The target is a bacterial DUF3368 domain-containing protein.

Target sequence: MKKGATFDSSFWVHAVYLDLVDFLLSDFELFCARAVEKELGRDNPTSLRLKALLAERGIKQAAPKSEKIRLYGDGERSAINLALERKLLLLIDDWRPYEAAQAAGVEVVNSLAYLVGLYQQKRVTPERALSALVRITRRGTLRPEWIQSAVRIVSAIRRKGEN

Starting nanobody, numbered sequentially like the target: EVQLVESGGGLVQAGESLRLSCAASGSTFGIVDVGWYRQPPGKQREGVAAIFLGYKLFYAESVKGRFAISKANAKNTVYLQMNSLRPEDTAVYYCKVLGNLTFYWGQGTQVTVSS

Folding the sequences together gives this model.
Amino acid sequence: MKKGATFDSSFWVHAVYLDLVDFLLSDFELFCARAVEKELGRDNPTSLRLKALLAERGIKQAAPKSEKIRLYGDGERSAINLALERKLLLLIDDWRPYEAAQAAGVEVVNSLAYLVGLYQQKRVTPERALSALVRITRRGTLRPEWIQSAVRIVSAIRRKGEN
Amino acid sequence: EVQLVESGGGLVQAGESLRLSCAASGSTFGIVDVGWYRQPPGKQREGVAAIFLGYKLFYAESVKGRFAISKANAKNTVYLQMNSLRPEDTAVYYCKVLGNLTFYWGQGTQVTVSS
Repeated sequence: MKKGATFDSSFWVHAVYLDLVDFLLSDFELFCARAVEKELGRDNPTSLRLKALLAERGIKQAAPKSEKIRLYGDGERSAINLALERKLLLLIDDWRPYEAAQAAGVEVVNSLAYLVGLYQQKRVTPERALSALVRITRRGTLRPEWIQSAVRIVSAIRRKGEN
Repeated sequence: EVQLVESGGGLVQAGESLRLSCAASGSTFGIVDVGWYRQPPGKQREGVAAIFLGYKLFYAESVKGRFAISKANAKNTVYLQMNSLRPEDTAVYYCKVLGNLTFYWGQGTQVTVSS
């Protein structure tokens, strides 16, 4: 039984950019809130990737029944409420909604923590992890301090694993 | 493969301080996120304080300015300093970490604040 997870639109975009999608499908039963799909728009690579997975039932569409968390964006609000009511892991990169989800007791993971975790499990090579971090740096949508922390952790683990 | 043991809970009067400790053992090198949660009587578990990716701090609004999270890497220990305690801080406090894509939880330590 795979653990259930849901995500917001910015996490999805970063997961596609970091090549995390196949790992996510392997690790989780993924649910996508309708509002998140809507926010990704149409006819772009990240929205098309999601639509294909929804059509193949690799990701399940869902919607929250209530709104205990009231946040700015419809997609973020829907993802958090879905995670809260169904006790799903929340995969999310936007910090303000991340704080609200954390305060409500939802388990949260951002894309960089997930990438580092894959490296820790030896499911990606050091070269692959660092290359992905360079790519996401060029995109400019994640804070440099978070990326620097991820690089530091990957570098420290690499030295330990080189016994 | 990570074991977490909380300590430092107890009964105190309003206005007093406590320091909670969470000692981590096992495969601790890969811990990326650490945090404290609490479950008040009859309520859902809620997040109190956390450090994400060794950098980004989170505090629940109700504890800002009174609680401080820290870690001692050499001791694999996470702390929660709780100052100016109030009766509404009464809860079971849990340590949580993320490592190797797995969340690990401690057994919890009771904090009771009398008025």

Nothing here has been tested in the laboratory: all structures and effects on binding are computational predictions.

## Design 1

How does the starting nanobody respond to p.Leu53Thr in CDR2 together with p.Leu98Arg in CDR3?

The pair is predicted to impair binding severely. Binder Leu53 originally rests against target Leu112 and Ala113, its backbone hydrogen-bonded to Ser149, while binder Leu98 meets target Val109. The variant cannot be placed reliably. Polar side chains may suit these hydrophobic spots poorly, but neither mutation can be blamed individually. The starting design remains the incumbent.

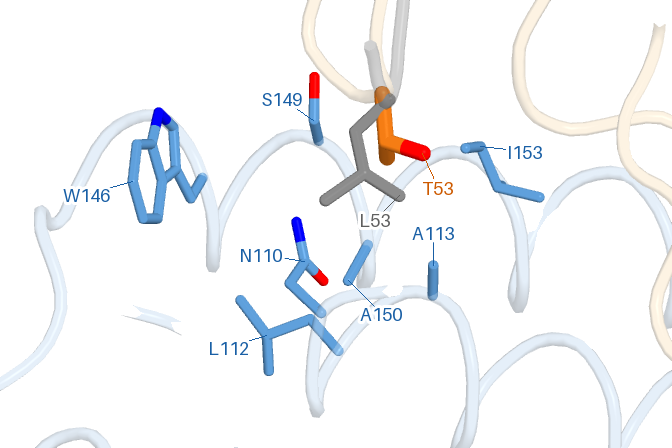
The p.Leu53Thr mutation, superposed on the earlier pose near target Leu112, Ala113 and Ser149, with the old side chain gray, the new one orange and target residues blue. In every panel, a dashed line is a polar contact in that particular model; the discussion ignores those that don't recur across predictions.

## Design 2

What does p.Phe103Asn, in CDR3, do on its own?

It is expected to reduce affinity sharply. The binder's phenylalanine covers target Leu89, on a strand, and Glu107 and Val109, in a loop. With asparagine, no dependable binding pose emerges, probably because a small polar amide cannot replace the ring's broad nonpolar surface. Phe103 stays.

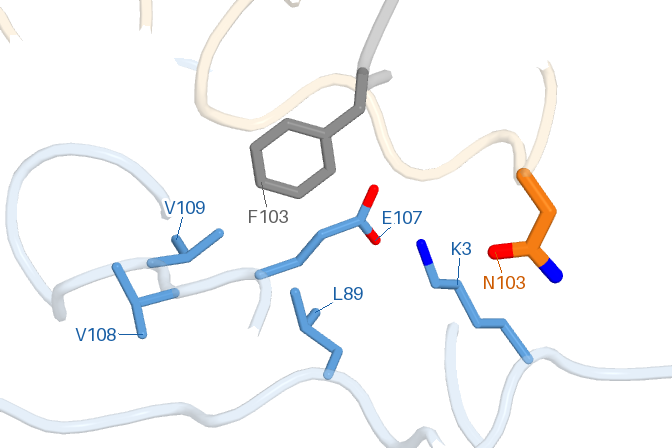
The p.Phe103Asn mutation, superposed on the earlier pose beside target Leu89, Glu107 and Val109.

## Design 3

What follows from combining p.Phe29Ser and p.Asp33Asn in CDR1?

Together they are predicted to be damaging. Binder Phe29 lies against target Ala156, Ile157 and Lys160, whereas serine finds no lasting contact. Binder residue 33 only grazes target Tyr98 and Ala113 in either form. Losing the ring is a plausible cause, though it is not isolated and CDR2 contacts also shift. The incumbent stands.

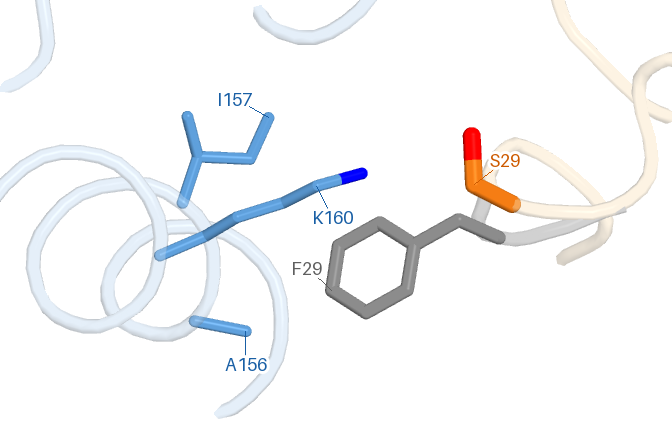
The p.Phe29Ser mutation with target Ala156, Ile157 and Lys160.

## Design 4

How does p.Tyr55Val, in CDR2, compare with the incumbent?

This mutation is predicted to improve binding. Valine keeps the tyrosine's contacts with target Glu145 and Trp146 and adds Ser149, so a compact side chain may fit this helix more closely. Elsewhere, binder Val32 trades target Ile153 for Ala113, and binder Phe29 loses its packing against target Lys160. The Val55 design becomes the incumbent.

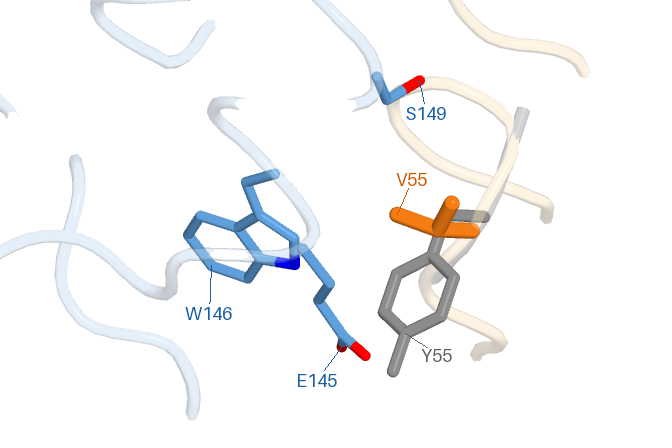
The p.Tyr55Val mutation with target Glu145, Trp146 and Ser149.

## Design 5

What happens when p.Lys56Glu in CDR2 accompanies p.Phe103Arg in CDR3?

A large drop in affinity is expected. Binder Lys56 touches target Trp95 and Trp146 and sits near the like-charged Arg143, so glutamate looks reasonable, as does arginine near target Glu107. Yet the complex can no longer be modelled with confidence. Removing Phe103 could suffice, given design 2, leaving the glutamate's effect unknown. Neither is kept.

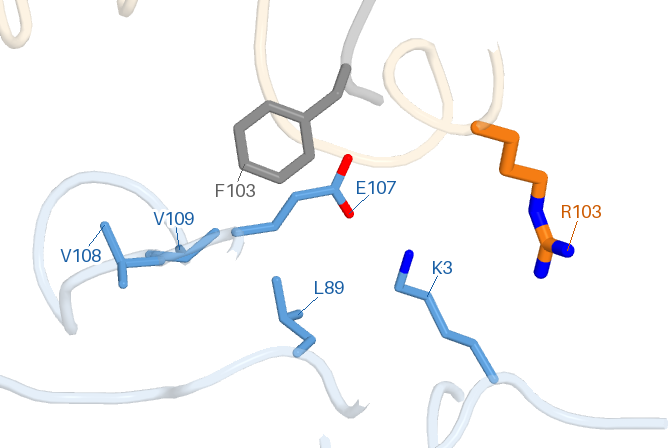
The p.Phe103Arg mutation, superposed on the earlier pose near target Leu89, Glu107 and Val109.

## Design 6

What is the effect of enlarging a CDR2 ring with p.Phe52Trp?

The change is predicted to be tolerated, with no clear gain. Binder Phe52 contacts target Trp95, Tyr98 and Gln102; tryptophan keeps Tyr98 but exchanges the others for Asn110 and Trp146. Binder Val55 also loses target Glu145. The larger ring seems merely to redistribute contacts, and the incumbent is retained.

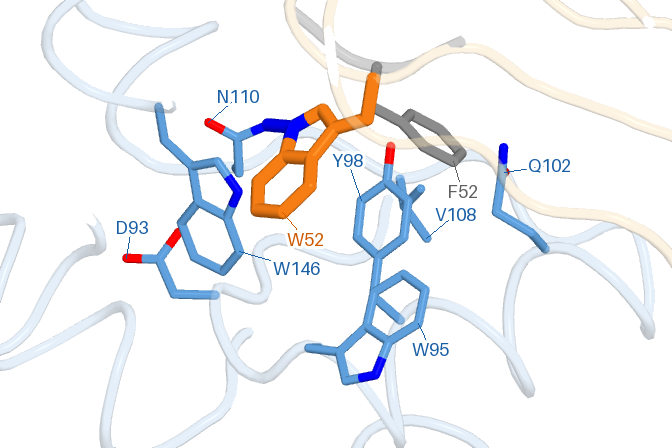
The p.Phe52Trp mutation among target Trp95, Tyr98, Gln102, Asn110 and Trp146.

## Design 7

How do p.Phe29Trp in CDR1 and p.Phe103Val in CDR3 fare together?

They are predicted to impair binding. Binder residue 29 moves from target Gln120 to Arg158, while Val103 makes no persistent contact where phenylalanine reached target Leu89, Glu107 and Val109. Hydrophobicity without sufficient reach may be inadequate at 103, although the tryptophan could share responsibility. Both mutations are dropped.

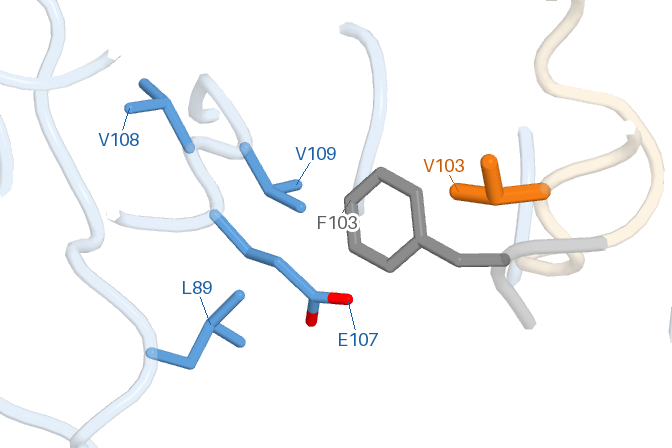
The p.Phe103Val mutation beside target Leu89, Glu107 and Val109.

## Design 8

What comes of pairing p.Gly30Val in CDR1 with p.Phe58Trp in CDR2?

The combination is expected to enhance affinity. Binder Val30 preserves glycine's backbone hydrogen bond to target Gln120 and adds nonpolar contact with Ala156 and Ile157. Binder Trp58 meets the same helical residues as phenylalanine, target Trp95, Glu99, Gln102 and Ala103, perhaps covering them more fully. Either could contribute, and both join Val55 in the new incumbent.

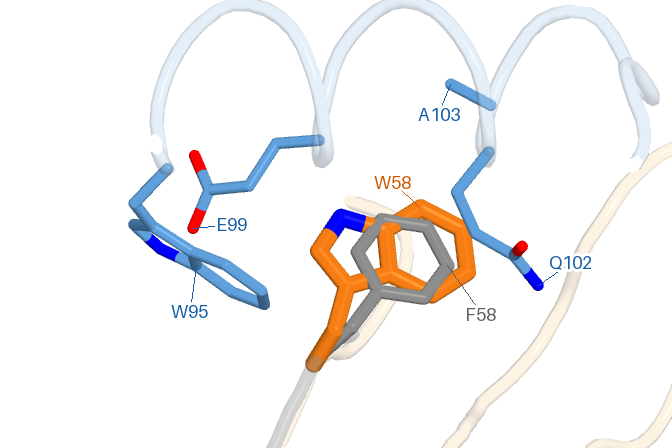
The p.Phe58Trp mutation against target Trp95, Glu99, Gln102 and Ala103.

## Design 9

What if CDR2 receives both p.Leu53Tyr and p.Leu57Phe?

These mutations are predicted to be highly damaging. Binder Tyr53 retains leucine's contacts with target Leu112, Ala113, Trp146 and Ser149, adding Ala150 and a hydrogen bond to the Leu112 backbone. Binder Phe57 loses leucine's faint contact with target Trp95. Meanwhile, binder Trp58 loses target Trp95 and Gln102, and binder Val32 loses target Ala113. The added bulk may displace neighbors, outweighing local gains. The incumbent is unchanged.

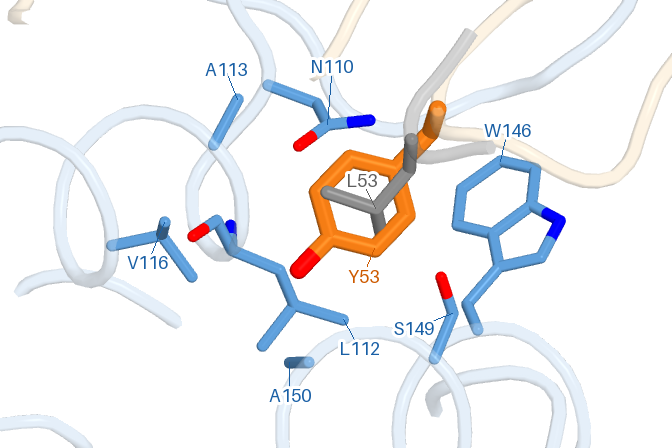
The p.Leu53Tyr mutation with target Leu112, Ala113, Trp146, Ser149 and Ala150.

## Design 10

How does CDR1 respond to p.Phe29Ser combined with the reversion p.Val30Gly?

Affinity is expected to fall. In the incumbent, binder Phe29 leans on target Gln120 and makes a backbone hydrogen bond to Lys160; serine only brushes Gln120. Binder Gly30 keeps the backbone bond to target Gln120 but gives up Ala156 and Ile157. This suggests that side-chain packing matters here, without showing which position matters more. Phe29 and Val30 remain.

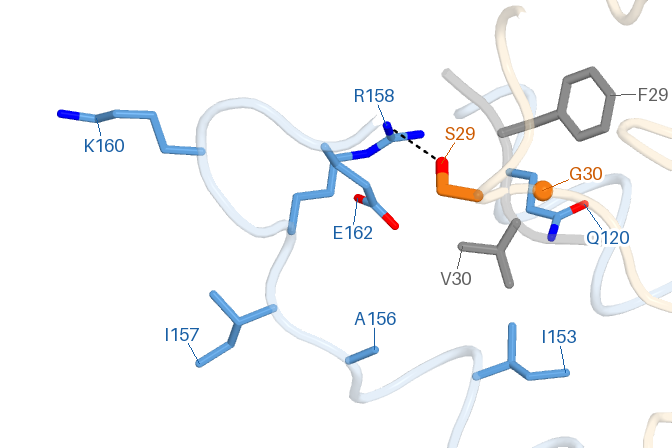
The p.Val30Gly and p.Phe29Ser mutations near target Gln120, Ala156, Ile157 and Lys160.

## Design 11

What does an acidic residue do in CDR3, as in p.Phe103Asp?

It is predicted to impair binding greatly. Binder Phe103 spans target Leu89, Glu107 and Val109, but the aspartate variant has no trustworthy pose. Repulsion from Glu107 is possible, yet neutral asparagine fares similarly, making the missing ring the simpler explanation. The incumbent keeps its phenylalanine.

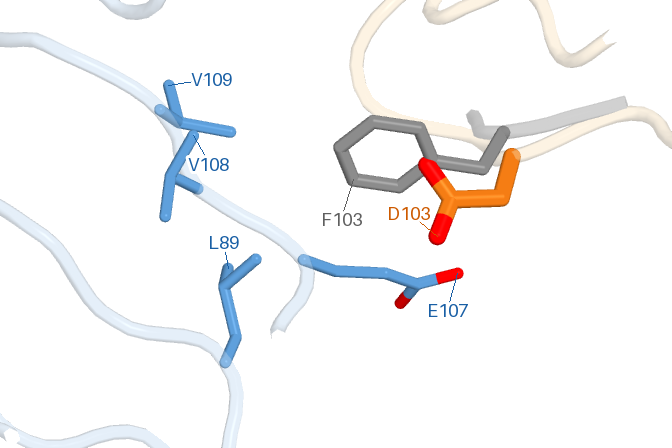
The p.Phe103Asp mutation, superposed on the earlier pose near target Leu89, Glu107 and Val109.

## Design 12

Where does p.Lys56Tyr, in CDR2, leave the design?

Predicted binding is essentially unchanged. Like lysine, the binder's tyrosine touches target Trp95 and Trp146, and it adds a hydrogen bond to Glu99. Binder Phe52 gains target Val108, but binder Trp58 loses target Trp95, so gains and losses may cancel. Lys56 is retained.

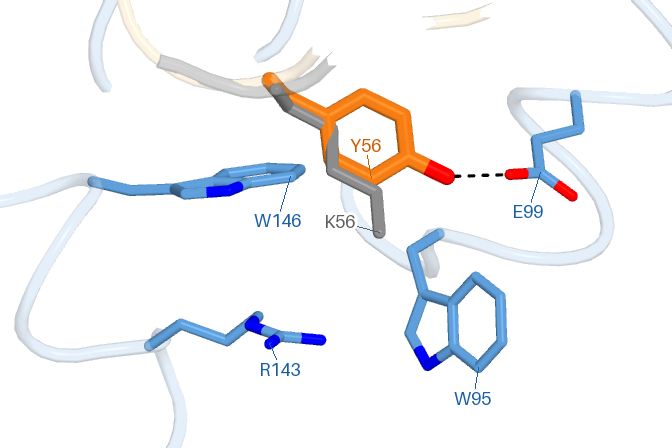
The p.Lys56Tyr mutation with target Trp95, Glu99, Arg143 and Trp146.

## Design 13

What results from p.Trp58His in CDR2 alongside p.Asn100Tyr in CDR3?

The pair is expected to reduce affinity. Binder His58 keeps target Glu99 and picks up Tyr98 but surrenders Trp95, Gln102 and Ala103. Binder Tyr100 retains the backbone hydrogen bond to target Gln121, adds one to Gln120, and nestles against both. The smaller, more polar ring at 58 is a plausible culprit, though not tested alone. The incumbent holds.

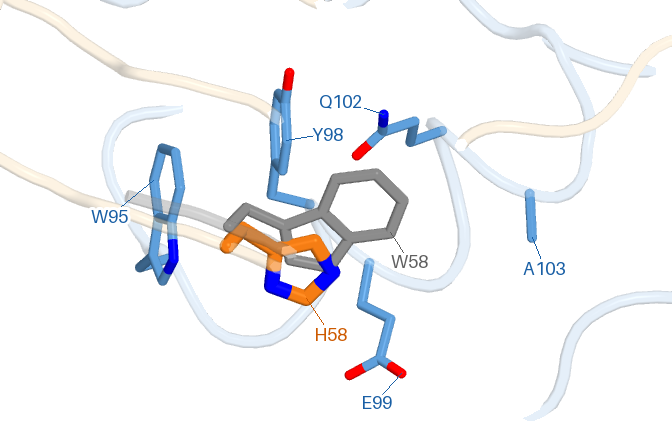
The p.Trp58His mutation with target Trp95, Tyr98, Glu99, Gln102 and Ala103.

## Design 14

How does the incumbent take p.Phe52Leu in CDR2 with p.Leu101Asn in CDR3?

This combination is predicted to be advantageous. Binder Leu52 keeps target Trp95 and Tyr98, exchanging Gln102 for Trp146. Binder Asn101 gives up target Leu118 and Gln121, stays against Tyr114 and Gly117, and hydrogen-bonds to the Tyr114 backbone. Binder Leu98, Asn100 and Trp105 also gain contacts, with target Val109, Gln121 and Glu107 respectively. CDR3 may settle more snugly, but credit cannot be divided between the mutations. Both enter the new incumbent.

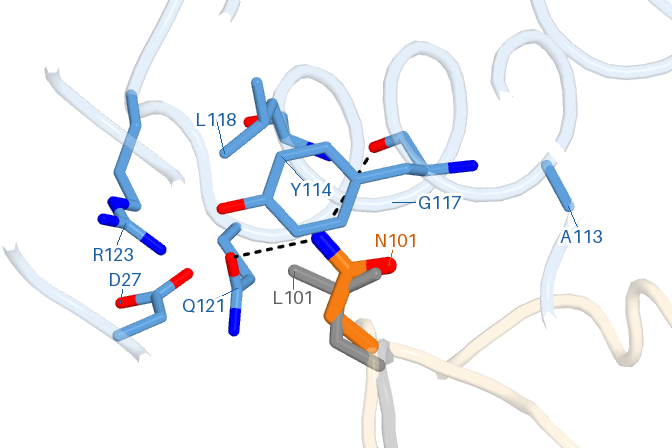
The p.Leu101Asn mutation near target Tyr114, Gly117, Leu118 and Gln121.

## Design 15

What difference does p.Asn100Asp make in CDR3?

The mutation is predicted to be tolerated, without benefit. Binder Asp100 keeps its backbone hydrogen bond to target Gln121 but loses asparagine's bond to that residue's backbone, while binder Val32 gains target Ile153. The lost bond apparently matters little or is offset. Asn100 stays.

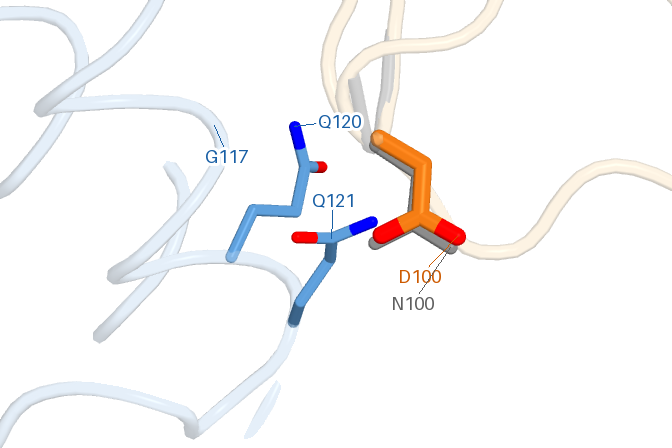
The p.Asn100Asp mutation with target Gly117, Gln120 and Gln121.

## Design 16

What does a longer CDR1 side chain, from p.Val30Met, bring?

Affinity is expected to stay about the same. Binder Val30 now touches target Ile153 and Ile157; methionine keeps Ile153 and the backbone hydrogen bond to Gln120. Binder Val55 and Asn100 gain contacts, while binder Trp105 loses its packing against target Glu107. Extra length seems to offer no net advantage, so the incumbent keeps valine.

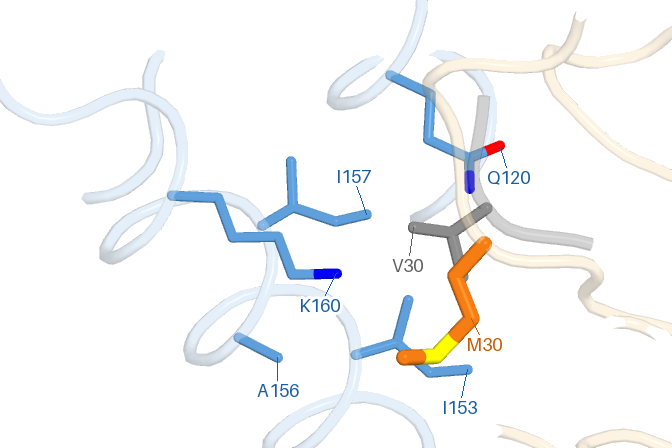
The p.Val30Met mutation near target Gln120, Ile153 and Ile157.

## What the predictions favor

Design 14 is the best overall, carrying p.Gly30Val, p.Phe52Leu, p.Tyr55Val, p.Phe58Trp and p.Leu101Asn. Its interface is modelled confidently, and it is predicted to bind far better than the starting nanobody.

Final sequence: EVQLVESGGGLVQAGESLRLSCAASGSTFVIVDVGWYRQPPGKQREGVAAILLGVKLWYAESVKGRFAISKANAKNTVYLQMNSLRPEDTAVYYCKVLGNNTFYWGQGTQVTVSS

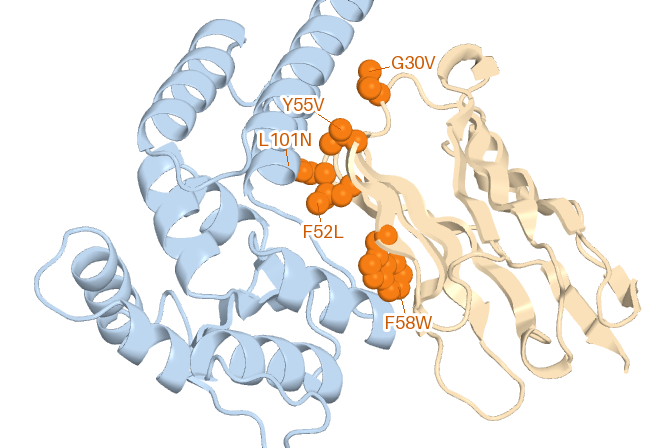
The final complex, with the target pale blue, the binder pale orange and side chains that differ from the start as orange spheres.

The predictions most clearly favor keeping binder Phe103 over target Leu89, Glu107 and Val109. They also favor a large aromatic at binder position 58, against the target helix from Trp95 to Ala103, and compact valine at 55, beside target Ser149. Leucines at binder positions 52 and 53 suit the surface formed by target Trp95, Tyr98, Leu112, Ala113 and Trp146. In CDR1, Phe29 and a hydrophobic residue at 30 are preferred, the latter reaching target Ile153.

Polar contacts complete the modelled interface: binder framework residues Tyr37 and Gly47 hydrogen-bond to target Gln102, while binder residues 30, 100 and 101 bond to target Gln120, Gln121 and Tyr114 respectively. Support for Val30, Leu52, Trp58 and Asn101 comes from paired mutations, so their individual contributions remain uncertain.

Binder positions 56 and 100 allow some variation. The changes to avoid are small or charged replacements for Phe103 and, on evidence from pairs only, shrinking residue 29 or 58, making Leu53 and Leu98 polar, or adding aromatic bulk at 53 and 57.